# A nanobody against Peptococcus SecB, swap by swap

Target, the preprotein translocase subunit SecB from Peptococcus: MAGIEFHNYHLNEISYIRNNNFDPSEGTITLDIKPSVDLKYNDKSKEDKALVNFDLILGSLEDPKAAFQVVLKMTAHFSYNKDESDGRSFEQYLLENATAILYSYMRPMVSDIIMRANEFPNYILPVLNVTALLEEGNKE

Starting nanobody (VHH), 116 residues: QVQLQESGGGLVQPGGSLRLSCAASGDTSNLDTMGWYRQSPGKQRELVATIDTGNFAIHVYSVKGRFTISRENAKNAWYLQMNSLKPEDTGVYYCHAVDDDGVESWGQGTQVTVSS

Backbone model:
């Protein structure tokens, strides 16, 4: 039994834009990856239900080493199983476990998008500790 | 079985540069993805950059424009060029590899300290 229950998700945005500034002479395609998370609770207790807005930006439209930019924006619905909690809060579960679940959906979506653009070989995003990346992003 | 060895860490002032190197030995013919992770004191190990055999390189946003991963196929080696270093970059840097079967290998880590 998990301390959170994942109900469903939907996409708010799925986009691929080719970077006109890209310089193909490099041979290596360099892409920055930036996840972001926003949490919306249904009540002030923050112990019942939440929406997780998880956005992923891959690449750039400015960097000549980036071939493209992919944007995925997703909203997912979770509920807290406080009785099944191991001492962790709902927010901890959302920032740690929910983001890992949602990133696992985004990995194949990114691969499909890049493949459909039909310019580059198949690519699979690496496994990430998304929580750690979010902490760094908040400091900047 | 793959063995990874890091080098190039050290103490540097803010704004300085370091170049980390990872050398792979053993059964290296099936390596698919090579990378660098770091662990700051009191934090979890996190990705810094990866590069794969398809020449896609990913860098995390916090190192954008400052760090560059590269690879040298003939030497079974990959590198992390770290410029404009900040105190926040302090940590143990680990090289990492994943083969075609998804088997991970890790180096022992090299310390990078950025201190004024």
């Amino acid at each position: 039994m998990a301390g959170i229950e994942f109900h469903n998700y939907h996409l708010n945005e799925i986009s691929y834009i080719r970077n006109n500034n890209f310089d193909p002479s490099e041979g290596t395609i360099t892409l920055d990856i930036k996840p972001s998370v926003d949490l919306k609770y249904n009540d002030k207790s923050k112990e019942d239900k939440a929406l997780v807005n998880f956005d992923l930006i891959l690449g750039s439209l400015e960097d000549p080493k980036a071939a493209f930019q992919v944007v995925l924006k997703m909203t997912a619905h979770f509920s807290y199983n406080k009785d099944e909690s191991d001492g962790r809060s709902f927010e901890q579960y959302l920032l740690e476990n929910a983001t890992a679940i949602l990133y696992s959906y985004m990995r194949p979506m990114v691969s499909d998008i890049i493949m459909r653009a039909n310019e580059f070989p198949n690519y699979i995003l690496p496994v990430l500790n998304v929580t750690a990346l979010l902490e760094e992003g908040n400091k900047e | 079985q793959v063995q990874l060895q890091e080098s190039g860490g050290g103490l540097v002032q803010p704004g300085g540069s370091l170049r980390l190197s990872c050398a792979a030995s053993g059964d290296t013919s099936n390596l698919d993805t090579m990378g660098w992770y770091r662990q700051s004191p009191g934090k979890q190990r996190e990705l810094v950059a990866t590069i794969d055999t398809g020449n896609f390189a990913i860098h995390v946003y916090s190192v954008k424009g400052r760090f560059t991963i590269s690879r040298e196929n003939a030497k079974n080696a990959w590198y992390l060029q770290m410029n404009s270093l900040k105190p926040e970059d302090t940590g143990v840097y680990y090289c990492h590899a994943v083969d075609d079967d998804g088997v991970e290998s890790w180096g022992q880590g090299t310390q990078v300290t950025v201190s004024s």

SecB is a bacterial chaperone that helps deliver proteins for export. Both chains are numbered sequentially from their first residue, so the nanobody numbers do not follow an antibody scheme. Every structure and every ranking described here was computed, and nothing was measured at the bench.

The site on SecB combines three surfaces. One is a strand running from Ile29 to Lys34. Beside it lies a loop, Pro121 to Asn129, rich in proline and nonpolar side chains. The third is a helical stretch carrying Ala132, Leu133, Glu136 and Lys139.

In the starting model, the nanobody laid its CDR2 along the strand. Binder residues Asn55, Ala57, His59 and Tyr61 formed backbone-to-backbone hydrogen bonds with target residues Ile29, Leu31 and Ile33. Between them, Phe56 and Ile58 turned nonpolar side chains toward the target. The framework covered the helical side: Arg38 formed a salt bridge with the target's Glu136, Ser62 hydrogen-bonded to the same glutamate, Gln44 hydrogen-bonded to Asn129, and Lys64 paired with Asp32. Two like-charge pairs also sat close together, binder Lys43 near target Lys139 and binder Glu46 near target Glu136.

Each mutant below was built on the best design so far, called the parent, and compared with it.

## 1. I58W

The first swap put tryptophan at CDR2 position 58, and the mutant ranked far lower than the parent. Ile58 had rested against the target's Ile33 and Tyr123. With Trp58, the model no longer placed the nanobody on SecB with any confidence, so its new contacts cannot be read. A likely reason is size: the indole is much bulkier than the isoleucine side chain it replaced. The parent was unchanged.

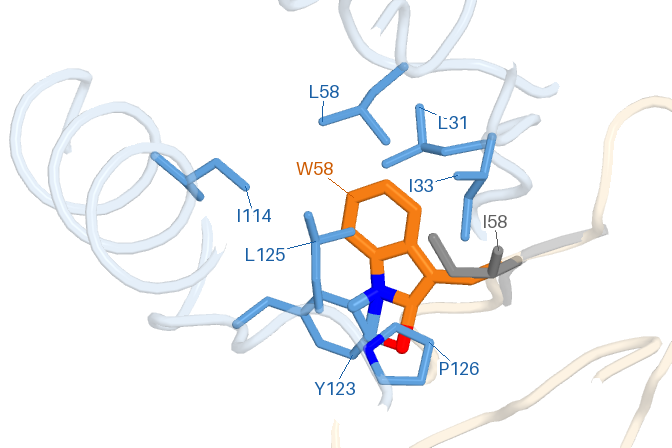
Close-up of I58W, with the old side chain in gray, the new one in orange and the target's residues, including Ile33, Tyr123 and Pro126, in blue. The close-ups each come from a single predicted structure, whose polar contacts are dashed; the text follows the consensus of the predictions, so the two can differ.

## 2. F56Y

Tyrosine replaced phenylalanine at CDR2 position 56, and the mutant ranked about level with the parent. Phe56 had touched the target's Ile29, Leu31, Phe68, Phe120 and Tyr123. Tyr56 kept most of these, exchanged Phe120 for Pro121, and used its side chain to hydrogen-bond to the backbone of Pro121. Elsewhere, His59 lost its backbone hydrogen bond with Leu31, and Tyr61 lost the one with Ile33. Those losses may have offset the gain from the hydroxyl. The starting design remained the parent.

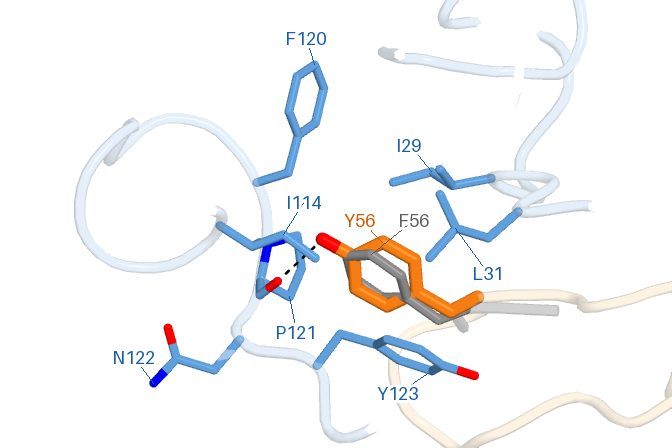
Close-up of F56Y beside the target's Ile29, Leu31, Phe68, Pro121 and Tyr123.

## 3. D52R

This swap reversed the charge at CDR2 position 52, from aspartate to arginine, with no real change in rank. Asp52 had leaned on the target's Tyr123. Arg52 stayed against that tyrosine and added a side-chain hydrogen bond to the backbone of Asn122, while the binder's Glu46 came into contact with Ala132. The extra contacts brought no predicted benefit, perhaps because a long, charged side chain gives up water and freedom of movement to make them. The swap was not carried forward.

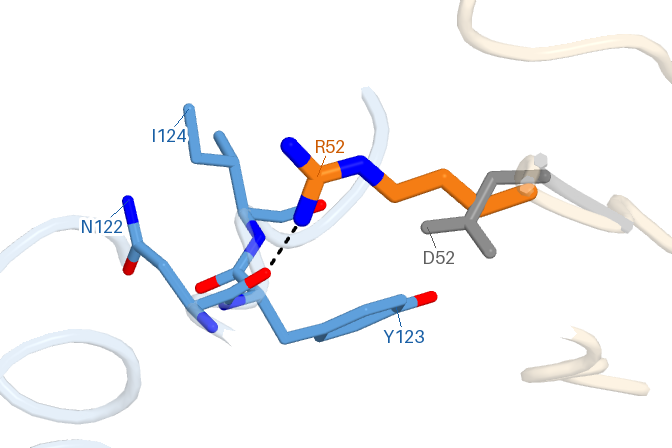
Close-up of D52R beside the target's Asn122, Tyr123 and Ile124.

## 4. I58P

Position 58 was changed again, this time to proline, and the mutant ranked lower than the parent. By contacts alone it looked sound: Pro58 still met the target's Ile33 and Tyr123 and also reached Leu31, while the side chain of Asn55 gained a hydrogen bond to the backbone of Gly27. On the other side, Ser62 no longer rested against Glu136. The contacts do not settle the matter, but proline's rigid ring may suit this backbone-paired stretch of CDR2 poorly. Ile58 stayed in the parent.

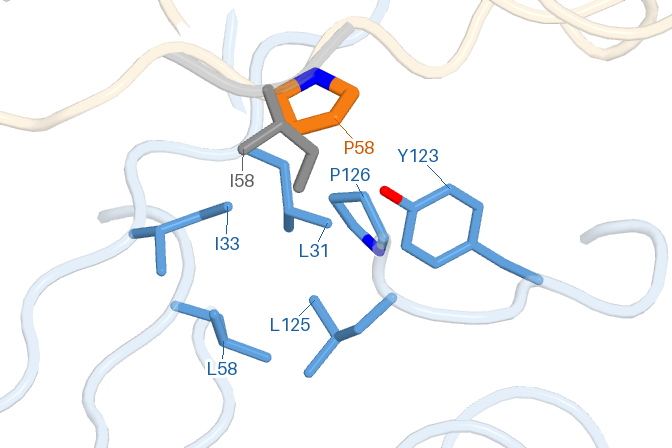
Close-up of I58P beside the target's Leu31, Ile33, Tyr123 and Pro126.

## 5. D52L

Leucine at position 52 removed the charge altogether, and the mutant ranked much the same as its parent. Leu52 touched the target's Tyr123, just as Asp52 had, and Glu46 again picked up contact with Ala132. Acidic, basic and nonpolar side chains had now all been modelled here with similar results, which suggests that little at this spot depends on charge. The parent kept Asp52.

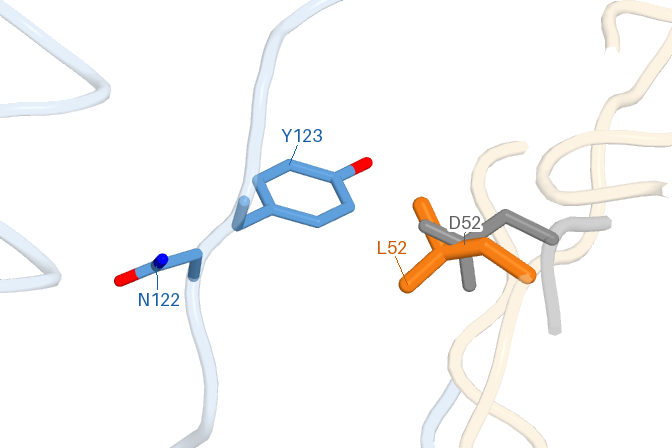
Close-up of D52L beside the target's Asn122 and Tyr123.

## 6. F56A

Cutting Phe56 back to alanine produced a mutant that ranked far lower. The phenylalanine had spanned a nonpolar patch on the target made of Ile29, Leu31, Phe68, Phe120 and Tyr123. With only a methyl group in its place, the predicted docking became too uncertain for individual contacts to mean anything. The probable cause is the loss of nonpolar surface at the middle of the CDR2 contact. Phe56 was retained.

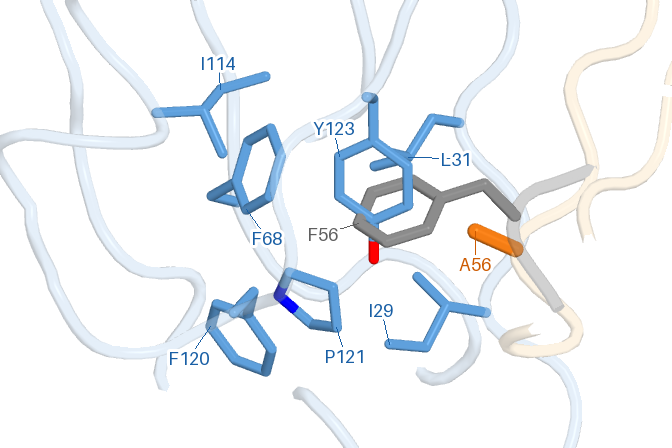
Close-up of F56A beside the target's Ile29, Leu31, Phe68, Phe120 and Tyr123.

## 7. T50F

Phenylalanine in place of threonine at CDR2 position 50 gave a mutant that ranked lower than the parent. Thr50 had sat against the target's Pro126. Phe50 held that contact and added Tyr123, so a simple tally would have favored it. The contacts therefore do not explain the drop; one possibility is that the large ring costs more in fit than it returns in contact. Thr50 stayed.

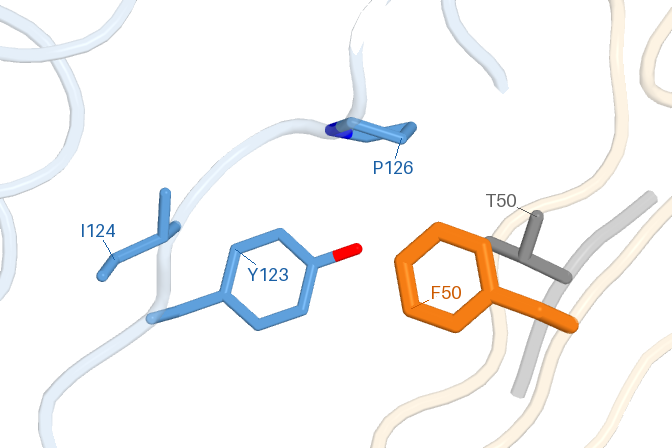
Close-up of T50F beside the target's Tyr123, Ile124 and Pro126.

## 8. A57S

Serine replaced alanine at CDR2 position 57, and the ranking hardly moved. The backbone hydrogen bonds from this residue to the target's Ile29 and Leu31 were preserved. The new hydroxyl added two more, one to the backbone of Ile29 and one to Thr30. That they earned nothing in the prediction may reflect the price of taking polar groups away from water. Ala57 remained in the parent.

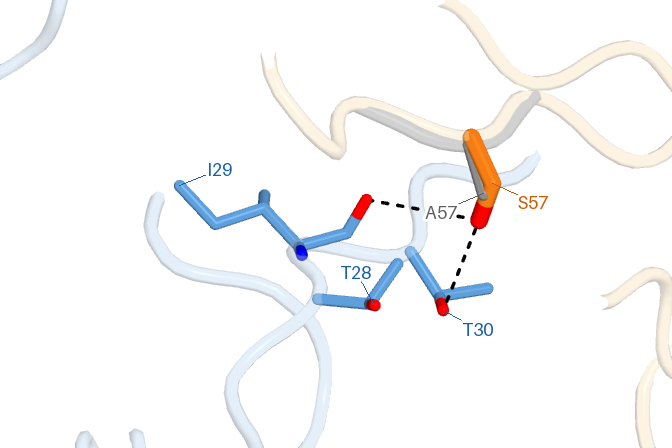
Close-up of A57S beside the target's Thr28, Ile29 and Thr30.

## 9. I58L

Leucine was the next side chain at position 58, and this mutant ranked higher than the parent. Ile58 had touched the target's Ile33 and Tyr123; Leu58 kept Ile33 but exchanged Tyr123 for Pro126. Nearby, Phe56 gained contact with Pro121. Leucine and isoleucine are equally nonpolar and have the same number of atoms, so the difference probably lies in shape, with leucine's branch point set one carbon farther from the backbone. The swap was carried forward, making Leu58 part of the new parent.

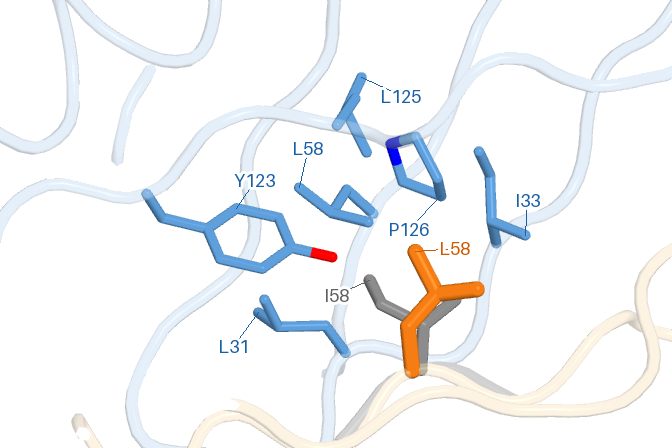
Close-up of I58L beside the target's Leu31, Ile33, Tyr123, Leu125 and Pro126.

## 10. F56I

With Leu58 in place, position 56 went from phenylalanine to isoleucine, and the mutant again ranked higher than its parent. Phe56 had been touching the target's Ile29, Leu31, Phe68, Pro121 and Tyr123. Ile56 kept only Ile29, Pro121 and Tyr123, yet neighboring Leu58 gained contact with Leu125. The smaller aliphatic side chain may simply fit better beside Leu58, though fewer direct contacts would not have predicted the gain. The new parent carried I58L + F56I.

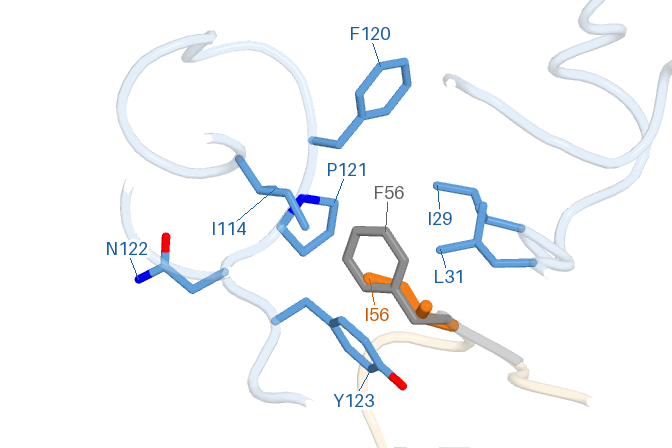
Close-up of F56I beside the target's Ile29, Leu31, Pro121 and Tyr123.

## 11. L58P

Proline returned to position 58, now in place of leucine, and the mutant ranked far lower than the parent. Leu58 had been in contact with four nonpolar target residues: Leu31, Ile33, Leu125 and Pro126. After the swap, the modelled complex was too unsure to show what Pro58 touched. As with I58P, proline's rigidity is a reasonable suspect, and here the leucine side chain was lost as well. Leu58 stayed.

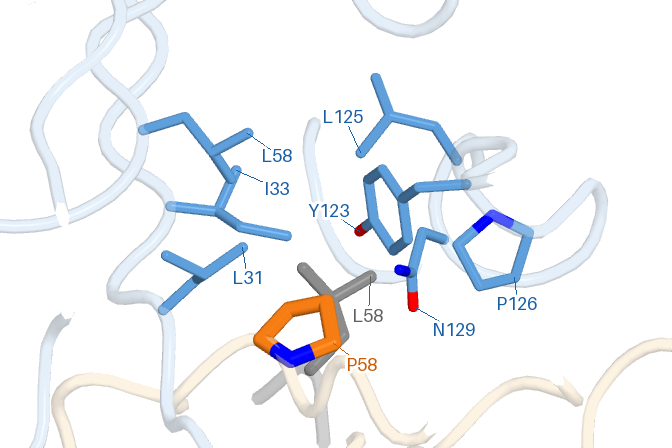
Close-up of L58P beside the target's Leu31, Ile33, Leu125 and Pro126.

## 12. I51F

Phenylalanine replaced isoleucine at CDR2 position 51, leaving the rank essentially where it was. Ile51 had made only marginal contact with the target's Thr28, and Phe51 settled firmly against it. Meanwhile, Ile56 gave up its contact with Pro121. A larger side chain gained at one point while a neighbor lost at another, which may be why the two designs came out even. The parent kept Ile51.

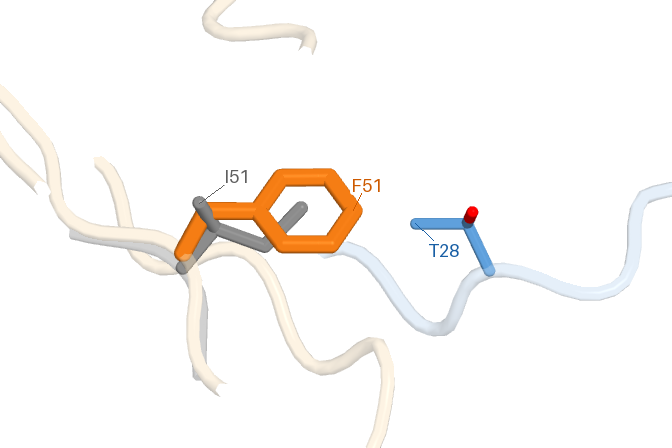
Close-up of I51F beside the target's Thr28.

## 13. L58F

Phenylalanine was tried at position 58, and the mutant ranked far lower. Leu58 had been nestled among the target's Leu31, Ile33, Leu125 and Pro126. Phe58 is also nonpolar, but the prediction could no longer settle on a reliable placement, so there are no contacts to compare. Like tryptophan at this position, the aromatic ring is probably too large for the space available. Leu58 was kept.

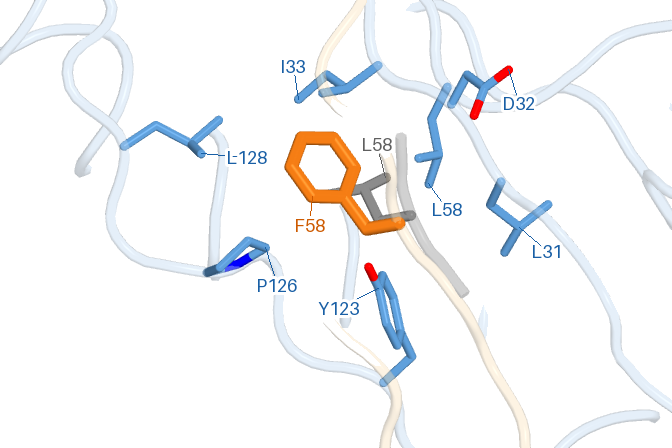
Close-up of L58F beside the target's Leu31, Ile33, Tyr123 and Pro126.

## 14. T28V

This swap moved to CDR1, replacing the binder's own Thr28 with valine, and the mutant ranked level with the parent. Neither side chain made lasting contact with SecB. Valine is close to threonine in size and differs mainly in lacking the hydroxyl, so a small change away from the interface would be expected to matter little. The parent was unchanged.

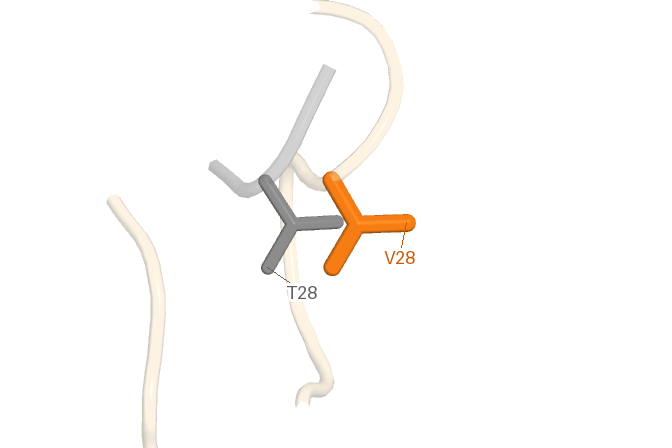
Close-up of T28V, where no target residue is close enough to be drawn.

## 15. I56V

Valine at position 56 shortened the isoleucine by one carbon, and the mutant held about the same rank. Ile56 had touched the target's Ile29, Pro121 and Tyr123; Val56 kept Ile29 and Tyr123 but no longer reached Pro121. The predicted binding seems to tolerate that loss, perhaps because valine is still branched and nonpolar. Ile56 stayed in the parent.

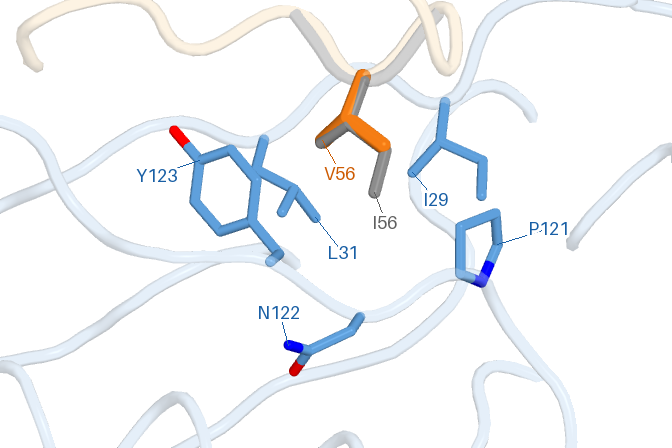
Close-up of I56V beside the target's Ile29, Pro121 and Tyr123.

## 16. V103R

In CDR3, arginine replaced valine at position 103, and the ranking was again about equal. Val103 had no stable contact with the target, and Arg103 found none either. Even a change from a nonpolar side chain to a long, positively charged one had no visible effect here, most likely because the position lies away from the modelled interface. The swap was not adopted.

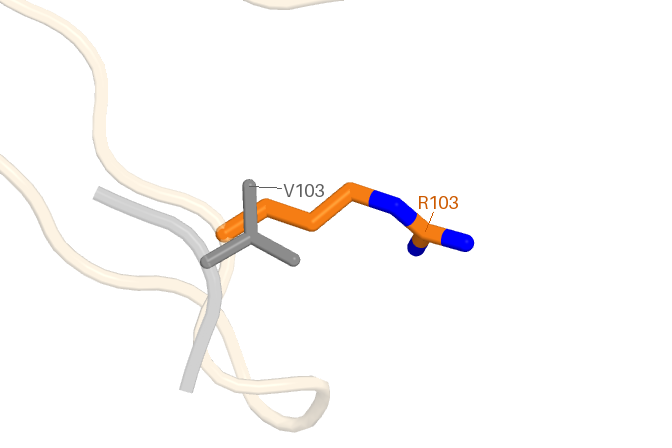
Close-up of V103R, where no target residue is close enough to be drawn.

## 17. G54D

Aspartate replaced glycine at CDR2 position 54, and the mutant ranked higher than the parent. Gly54, with no side chain to offer, had only grazed the target's Pro121. Asp54 rested against that proline, and next to it Asn55 gained contact with the target's Thr28. The added contact surface may account for the improvement; no charged partner for the aspartate appeared in the model, so its charge cannot be given the credit. The parent now carried I58L + F56I + G54D.

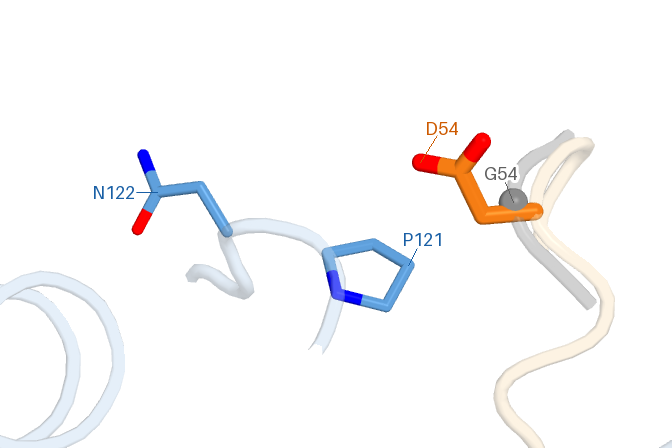
Close-up of G54D beside the target's Pro121 and Asn122.

## 18. I56T

Threonine took the place of isoleucine at position 56, and the mutant ranked lower than the parent. Thr56 still touched the target's Ile29 and Tyr123 but lost Pro121. Contacts loosened around it too: Asn55 came away from Thr28, and Leu58 from Leu125. Valine had also lost Pro121 without a drop in rank, so the more telling difference is probably threonine's polar hydroxyl in a largely nonpolar setting. Ile56 was kept.

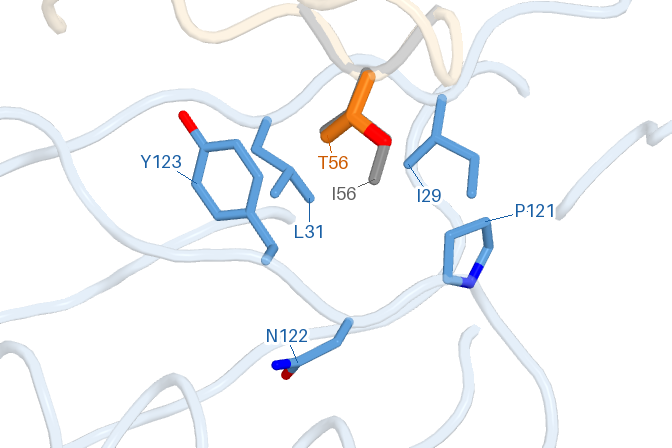
Close-up of I56T beside the target's Ile29, Leu31, Pro121 and Tyr123.

## The final design

The best design was the parent left standing, I58L + F56I + G54D, which was predicted to rank far higher than the starting nanobody: QVQLQESGGGLVQPGGSLRLSCAASGDTSNLDTMGWYRQSPGKQRELVATIDTDNIALHVYSVKGRFTISRENAKNAWYLQMNSLKPEDTGVYYCHAVDDDGVESWGQGTQVTVSS

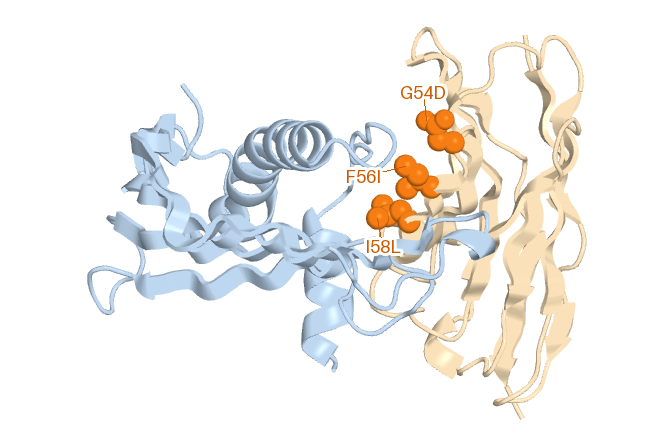
The whole final complex, with the target in pale blue, the binder in pale orange and the side chains that differ from the start as orange spheres.

## What this target wants from a binder

The predictions favor a CDR2 that pairs with the SecB strand through its backbone while fitting compact, nonpolar side chains against the strand and the neighboring loop.

Position 58 was the most exacting. Leucine, facing Leu31, Ile33, Leu125 and Pro126, outranked isoleucine. Tryptophan and phenylalanine both fared far worse, and proline did poorly in both parents where it was tried. The lesson is to use a mid-sized, flexible aliphatic side chain and to avoid large rings and proline.

Position 56 also needs nonpolar bulk, in moderation. Isoleucine outranked phenylalanine once Leu58 was present, and valine matched isoleucine. Threonine ranked lower, and alanine, tested in the original parent, far lower. Tyrosine was no better than phenylalanine in that same parent.

At position 54, aspartate beside Pro121 improved on glycine, but no other side chain was tried, so whether the acid itself matters remains open. Position 50 favored threonine over phenylalanine. Positions 51, 52 and 57 accepted the swaps tried without much change, even where these added contacts or hydrogen bonds: extra contacts alone were a poor guide to rank. The swaps at position 28 in CDR1 and position 103 in CDR3, both away from the interface, made little difference.

The framework was never varied, so its role is inferred from the models alone. There, Arg38 and Ser62 engaged Glu136, Gln44 met Asn129, and Lys64 lay against Asp32. Keeping a positive charge opposite those acidic residues is sensible chemistry, while the like-charge pairs, Lys43 near Lys139 and Glu46 near Glu136, remain untested places to look for improvement.